# Tuning a minibinder against an HTH cro/C1-type domain

The binder covered a largely helical surface of its target, an HTH cro/C1-type domain-containing protein. The patch included the target's N-terminus and nearby loops, and mixed arginines and leucines with small polar side chains.

Target sequence: MGLTDFGRTVRKARLDAKETLSTMAKSLGVSPAFLSAMETGRKKIPAEWVKNITQFFLERGIEVKDLDIYADISNKNTSLEGCSPQQQMLIAGFARSNFDAATLEKFADLLGAGVKKNNE

Starting minibinder, 66 residues: SEEEIAEALKGMDEEELEDAFPVAYSEIYDENYFEGKLELVYEVVYNIFKPVLSEERFLELYRNAQ

A model of the two together, with the target as the first chain:
Amino acid sequence: MGLTDFGRTVRKARLDAKETLSTMAKSLGVSPAFLSAMETGRKKIPAEWVKNITQFFLERGIEVKDLDIYADISNKNTSLEGCSPQQQMLIAGFARSNFDAATLEKFADLLGAGVKKNNE
Amino acid sequence: SEEEIAEALKGMDEEELEDAFPVAYSEIYDENYFEGKLELVYEVVYNIFKPVLSEERFLELYRNAQ
Repeated sequence: MGLTDFGRTVRKARLDAKETLSTMAKSLGVSPAFLSAMETGRKKIPAEWVKNITQFFLERGIEVKDLDIYADISNKNTSLEGCSPQQQMLIAGFARSNFDAATLEKFADLLGAGVKKNNE
Repeated sequence: SEEEIAEALKGMDEEELEDAFPVAYSEIYDENYFEGKLELVYEVVYNIFKPVLSEERFLELYRNAQ
């Protein structure tokens, strides 16, 4: 219920852009309370707003990586669109499991083996 | 400003204060960040909220806003 990783990422970028909560909210056409609620996890962050916020920073020369992932974490969900029923069951099982850091790294390596993405 | 924020807090119920706290914190933080005065953030936020929050509740909300 406090500042999420989404919120910390947005605050950092906002300060780098020389904006305040109020000036950023005004530029986005929302209240400061609406923006703050997304940053603290009190309101879900629609995908539309992830795009709007990413674009806000891009227009100011700031690239904010993985904001969509941070939003999913804050929303406590992820889209299963396009996933098979088997994939959905595996995703759900994974989310309910406890893994140590070493095991999580092994899973991350497996997921990246065919794609070669930056995970950090 | 401090005065504008403090005036707006009068009459808020507990839920409204919980919603207002991170907004107030962020505005005070941002102002003090750009002035190079981050060491003052705690005191400023505390003085604004002490009339309407218990010390325990204040500390919880303050921790969560960081």

All structures and changes in binding described here were computed, and none was measured. Mutations always refer to the binder, and each trial was made on the best design so far, called the working design. The starting sequence had no reliably predicted position on the target.

## Trial 1: P22→N

P22→N was predicted to be helpful and became the working design. The binder now took up a defined position, with N22 in helix 2 resting against target T40. Proline lacks the backbone NH needed for helical hydrogen bonding, so removing it may have mattered as much as adding asparagine.

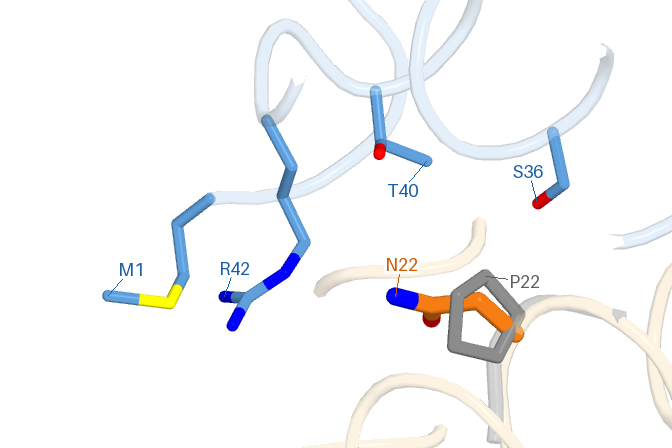
P22→N near target M1, S36, T40 and R42, with the old side chain gray, the new one orange and target residues blue. The close-ups each come from a single predicted structure, whose polar contacts are dashed; the description keeps to bonds found in a majority of the models.

## Trial 2: Y33→L

Y33→L ranked far lower than the working design. Y33 in helix 2 had leaned on target L15, and with leucine the binder could no longer be placed reliably. Leucine is also hydrophobic, so the ring's reach or shape probably mattered.

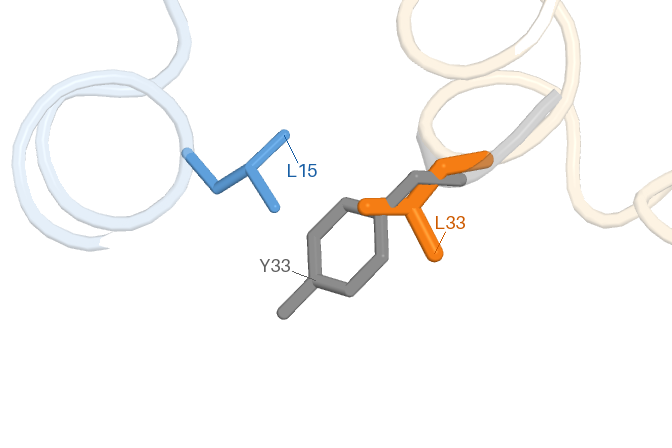
Y33→L beside target L15.

## Trial 3: N22→F + E27→L + F34→L

The combination N22→F + E27→L + F34→L gave a poorer predicted binder, with no dependable docking. Previously, N22 had touched target T40, E27 had contacted target L21 and hydrogen-bonded to S22, and F34 had covered target L15, K18, E19 and T20. Leucine cannot supply E27's side-chain hydrogen bond, but the blame could not be assigned to one mutation.

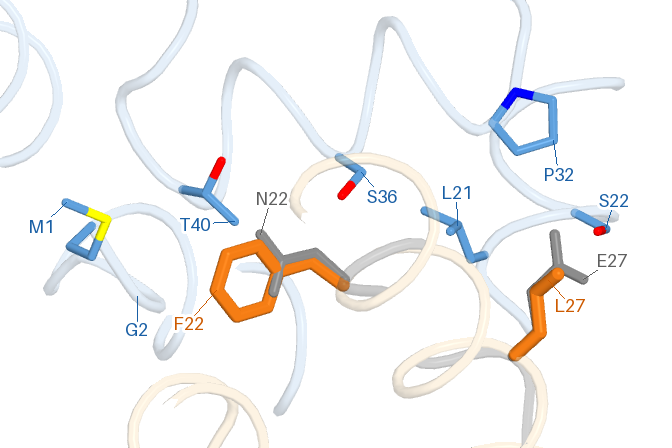
E27→L and N22→F, overlaid on the earlier design's pose, near target L21, S22 and T40.

## Trial 4: E27→A

E27→A was predicted to be very damaging. Alanine removed the atoms that had met target L21 and hydrogen-bonded to S22, and no convincing complex remained. This suggested that a polar group reaching that spot helped locate helix 2.

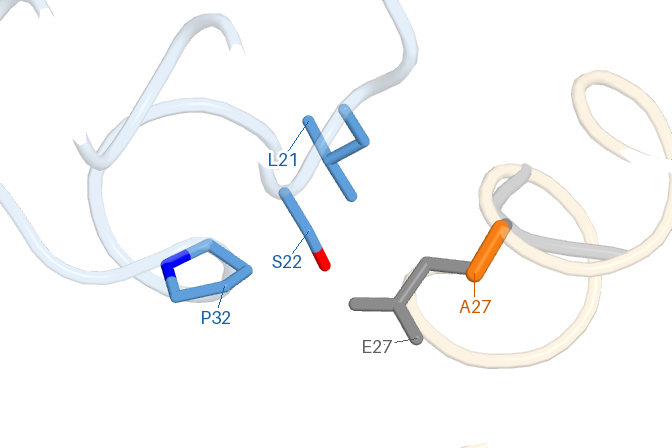
E27→A, overlaid on the earlier design's pose, with target L21, S22 and P32.

## Trial 5: S26→D

With S26→D, the design ranked lower. Serine had hydrogen-bonded to target R14, whereas aspartate formed salt bridges with target R11 and R14 and touched L21. It also sat close to the negative charge of target E39, and that repulsion may have outweighed the new bridges.

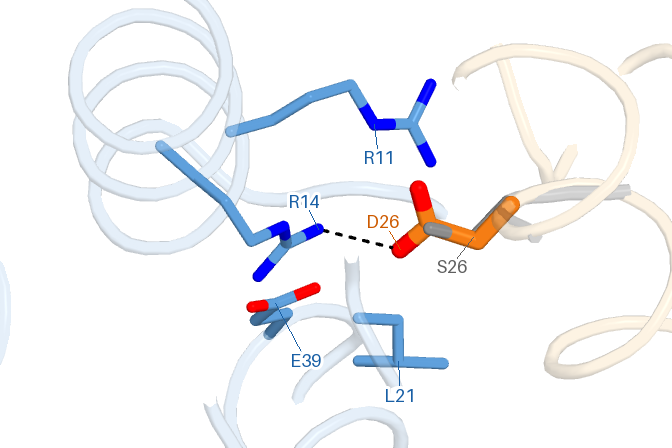
S26→D among target R11, R14, L21 and E39.

## Trial 6: D19→W

D19→W made a much poorer predicted binder. D19 had lain against target R42 in a salt bridge, while the tryptophan variant found no trustworthy placement. Lost charge pairing, added bulk or both could have been responsible.

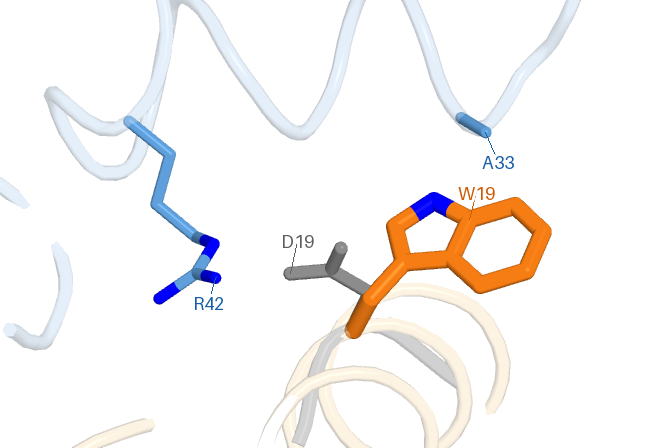
D19→W, overlaid on the earlier design's pose, near target A33 and R42.

## Trial 7: D30→S

D30→S was predicted to be tolerated, ranking about level, and was not kept. D30 had formed a salt bridge with target R14, touched L15 and T20, and hydrogen-bonded to the L21 backbone. Serine retained only the T20 contact. Meanwhile, binder E27 traded its packing against target L21 for hydrogen bonds to the backbone of L21 and S22, which may have compensated.

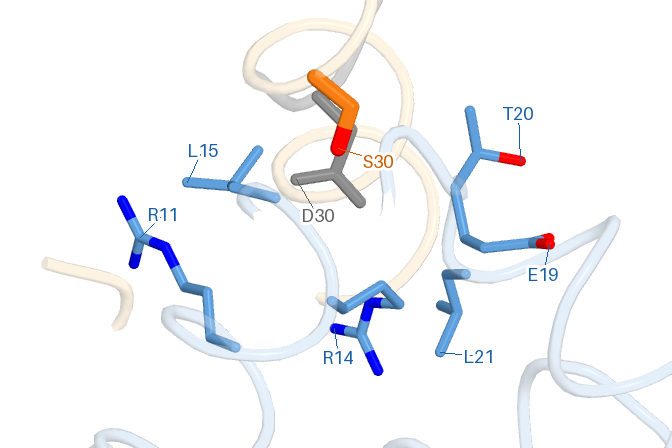
D30→S with target R14, L15, T20 and L21.

## Trial 8: N64→E

N64→E ranked higher and was carried forward. This helix 4 position kept its backbone-to-backbone hydrogen bond with target L3, while glutamate added packing against target M1 and a hydrogen bond to its backbone. The longer side chain plausibly reached the target's N-terminus more easily.

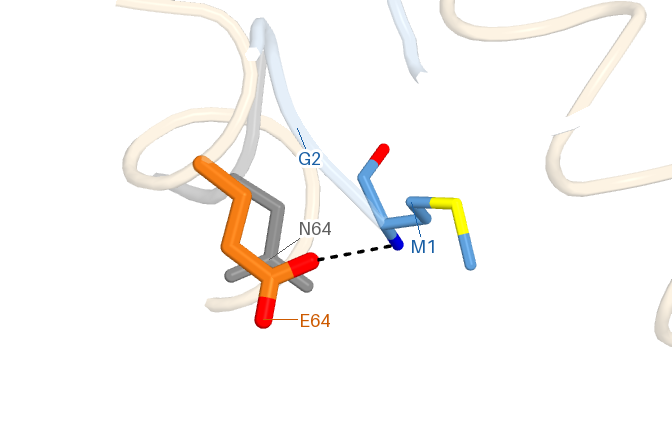
N64→E next to target M1 and G2.

## Trial 9: A8→I

A8→I was predicted to be severely harmful, leaving the binder's placement uncertain. A8 in helix 1 had made no lasting target contact, so the interface offered no explanation. The larger, branched side chain may have disturbed the binder's own fold.

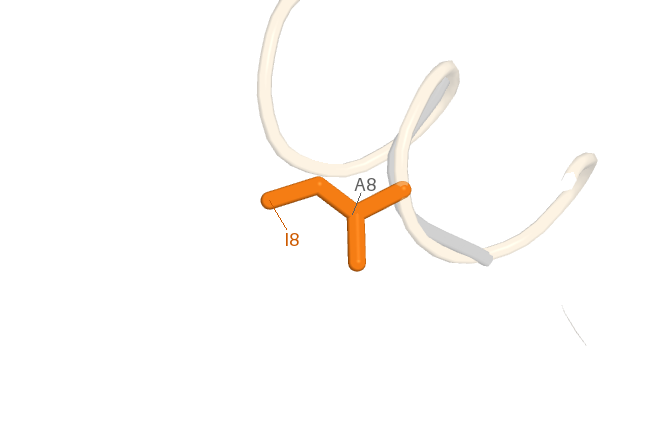
A8→I, overlaid on the earlier design's pose, with no target residue close enough to draw.

## Trial 10: F34→L + K37→N + V44→D

Together, F34→L + K37→N + V44→D were predicted to be advantageous, and all three entered the working design. L34 still touched target K18 and E19 but gave up L15 and T20, while binder Y29 picked up target L15. Positions 37 and 44 in helix 3 had no persistent target contact before or after.

Elsewhere, binder S26 lost its hydrogen bond to target R14, and binder E27 and E64 stopped packing against target L21 and M1, respectively. These contacts did not explain the gain, and no variant isolated any of the three mutations.

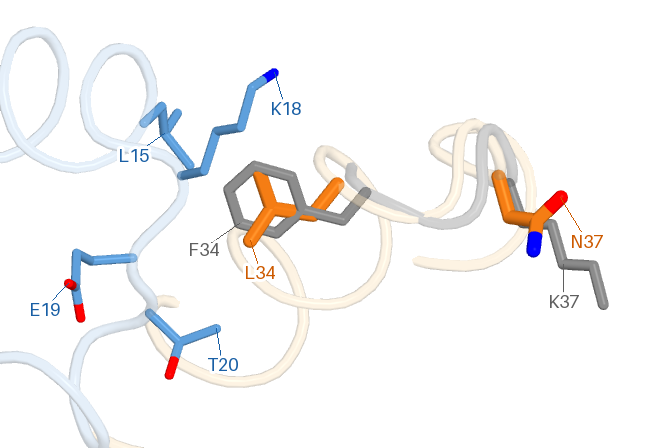
F34→L and K37→N, with target L15, K18, E19 and T20.

## Trial 11: N32→A

N32→A produced a better predicted binder and was adopted. Neither residue engaged the target steadily, although binder S26 now settled against target L21. Alanine favors helices much more than asparagine does, so it may have steadied helix 2.

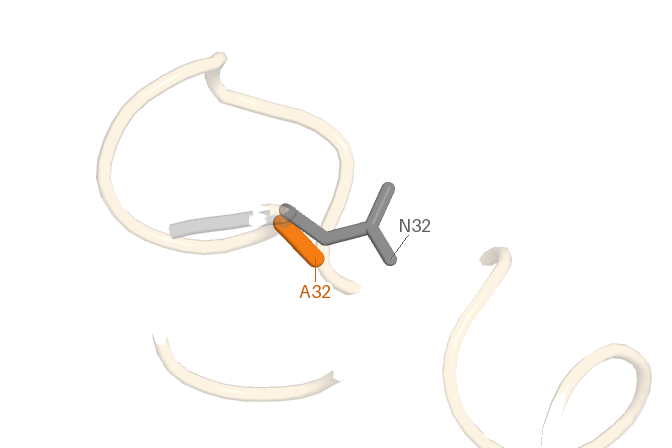
N32→A, with no target residue near enough to show.

## Trial 12: D30→N

D30→N ranked far lower. Aspartate had paired with target R14 and contacted L15, T20 and the L21 backbone, but asparagine yielded no reliable complex. Charge loss alone could not explain this, since serine had been tolerated in an earlier working design. Perhaps the amide fitted the local hydrogen bonding poorly, or the newer design depended more on D30.

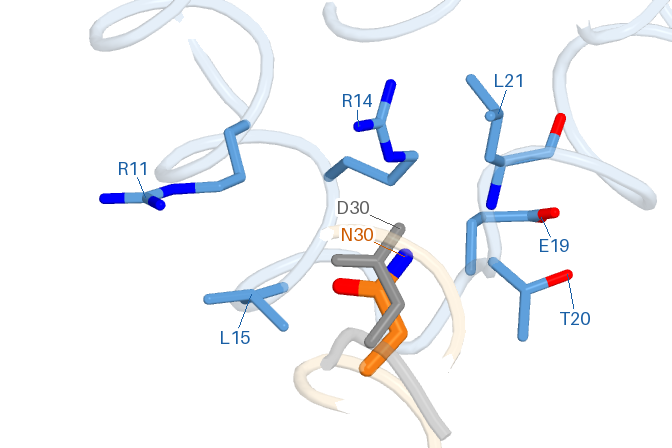
D30→N facing target R14, L15, T20 and L21.

## Trial 13: E15→D

E15→D was predicted to be harmful. Both acids, early in helix 2, lay against target R42 and formed a salt bridge with it, so the contacts did not account for the difference. Glutamate's extra length may have allowed better geometry.

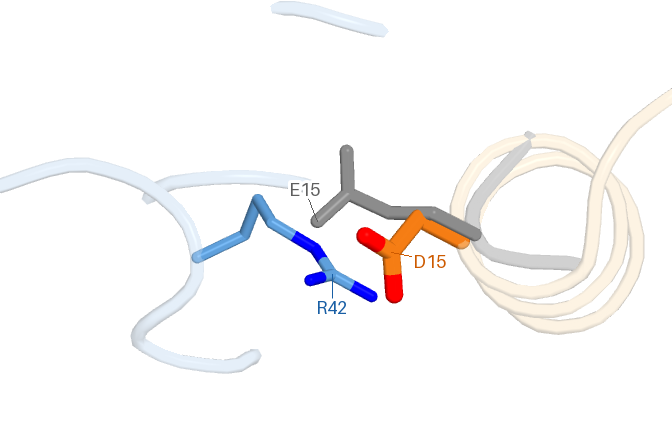
E15→D beside target R42.

## Trial 14: E15→W

E15→W also ranked below the working design. Tryptophan stayed against target R42 and hydrogen-bonded to it through its backbone, but the salt bridge disappeared, as did binder D19's packing on that arginine. Taken with trial 13, this suggested that both charge and reach counted here.

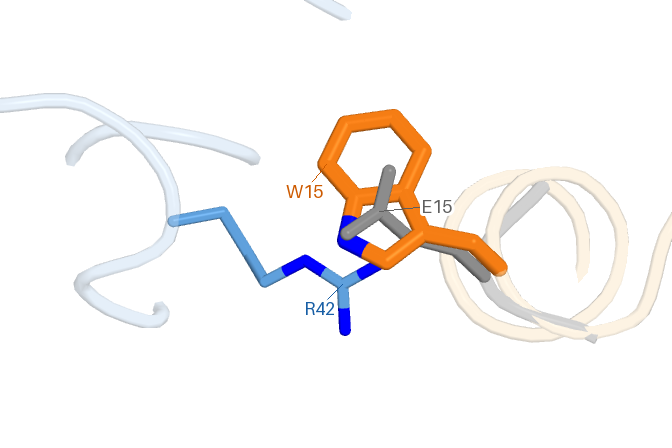
E15→W alongside target R42.

## Trial 15: E64→L

E64→L was predicted to be harmless but no improvement, so E64 stayed. In the current model, glutamate had touched target M1 and hydrogen-bonded to its backbone. Leucine instead made a backbone-to-backbone hydrogen bond with target L3, apparently a comparable way to hold the N-terminus without a charge.

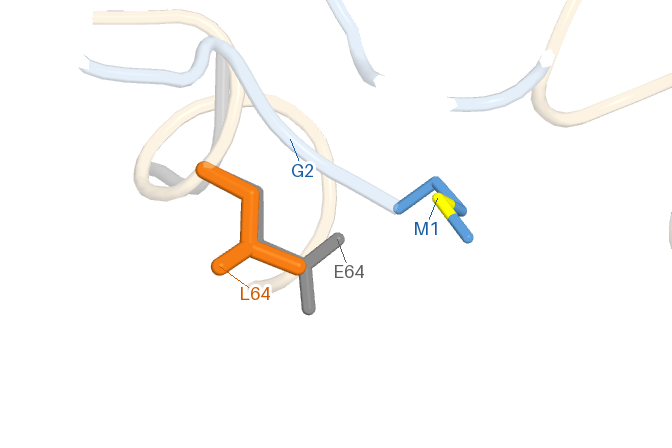
E64→L near target M1 and G2.

## Trial 16: E31→R

E31→R left the ranking essentially unchanged and was not retained. Either side chain only grazed target T20, which probably explained why reversing the charge mattered so little. Binder E27 gained hydrogen bonds to target T20 and the L21 backbone, without evident benefit.

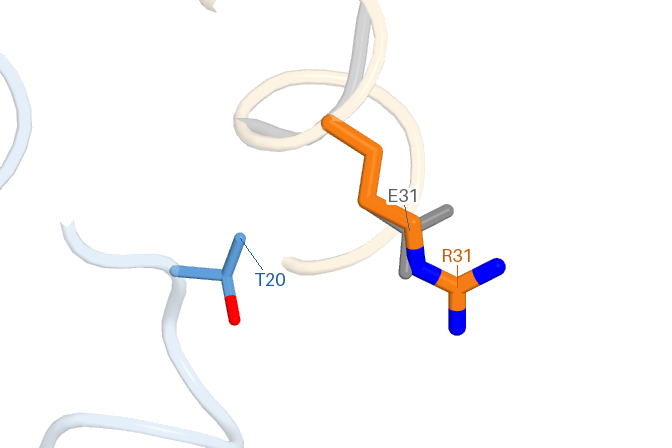
E31→R with target T20.

## Trial 17: E27→Q

E27→Q was predicted to be tolerated, with no gain, and the working design kept glutamate. Glutamine preserved the hydrogen bonds to target S22 and its backbone, adding others to target T20 and the L21 backbone. Binder S26 exchanged its contact with target L21 for a hydrogen bond to R14. Position 27 therefore seemed to need hydrogen bonding more than negative charge.

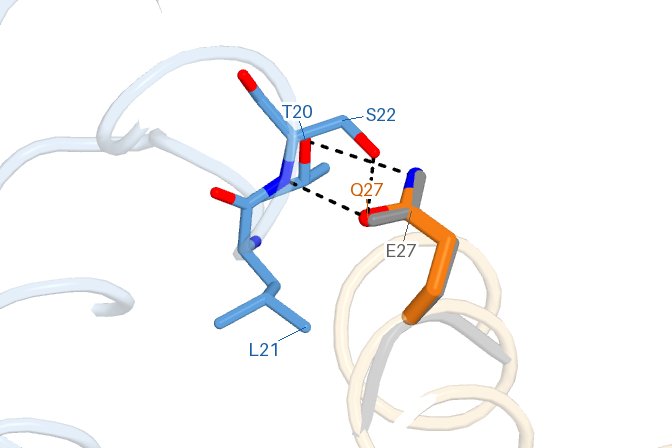
E27→Q by target T20, L21 and S22.

## Trial 18: N22→W + Y25→W + L34→D

N22→W + Y25→W + L34→D gave a far poorer predicted binder that lacked a credible docked position. The original residues had rested on target T40, R11 and K18, respectively. The tryptophans may have crowded the interface, or aspartate may have weakened helix 2, but their effects could not be separated.

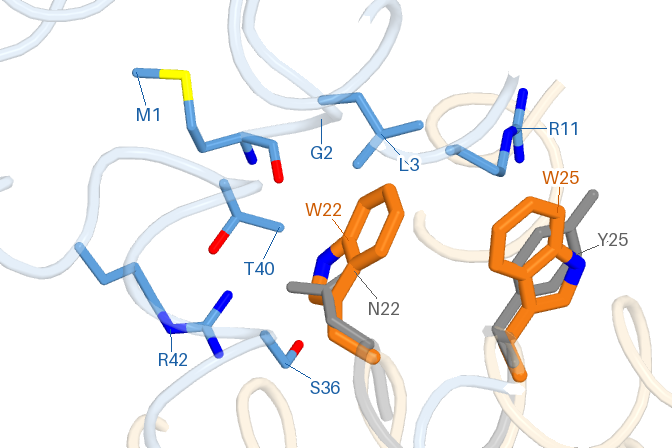
N22→W and Y25→W near target M1, R11, T40 and R42.

## Trial 19: E27→W

E27→W was predicted to be highly damaging. The ring lay against target S22 and P32, but glutamate's hydrogen bonds to S22 were gone. Binder E31 gained packing on target T20, while binder S26 lost its contact with target L21. As with alanine, the likely problem was the missing polar anchor.

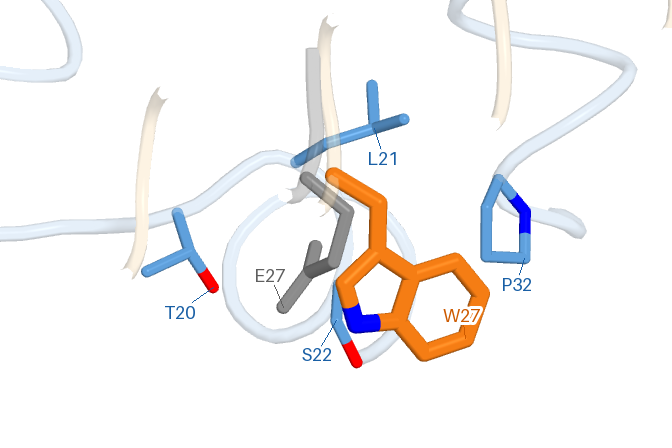
E27→W among target T20, L21, S22 and P32.

## The final design

The best design came from trial 11 and carried P22→N + N32→A + F34→L + K37→N + V44→D + N64→E. It ranked far higher than the start, and its interface was predicted with confidence.

Final sequence: SEEEIAEALKGMDEEELEDAFNVAYSEIYDEAYLEGNLELVYEDVYNIFKPVLSEERFLELYREAQ

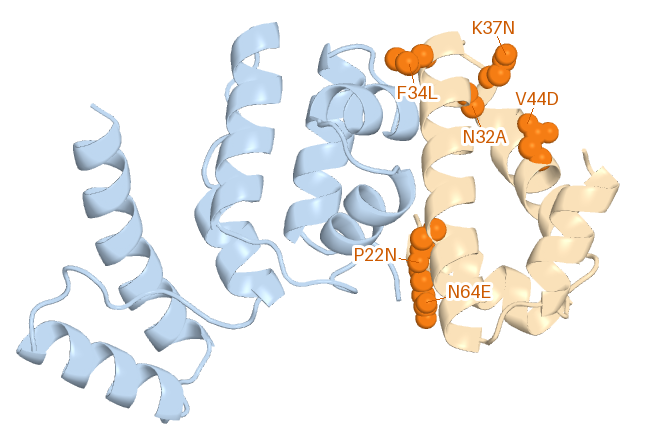
The whole final complex, with the target pale blue, the binder pale orange and side chains that differ from the start as orange spheres.

## What this target wanted from a binder

The predictions favored an interface carried by helix 2, with acids facing the target's arginines. Binder E15, E18 and D19 paired with target R42, and binder D30 with target R14. Glutamate was preferred at 15, and position 27 suited glutamate or glutamine, both able to hydrogen-bond to target S22.

Packing filled in the rest. Binder Y25, Y29 and Y33 covered target R11 and L15, with the ring preferred over leucine at 33. Binder N22, V23, S26 and L34 met target T40, A33, L21 and K18, respectively. From helix 4, glutamate or leucine at 64 held the target's N-terminus, and the A65 backbone hydrogen-bonded to target R11. Away from the interface, alanine was favored at binder positions 8 and 32.

The predictions argued against proline at binder position 22, tryptophan at 15, 19 or 27, and alanine at 27. They also disfavored asparagine at 30, though serine was tolerated there, and aspartate at 26, where new salt bridges came with a like charge nearby in target E39.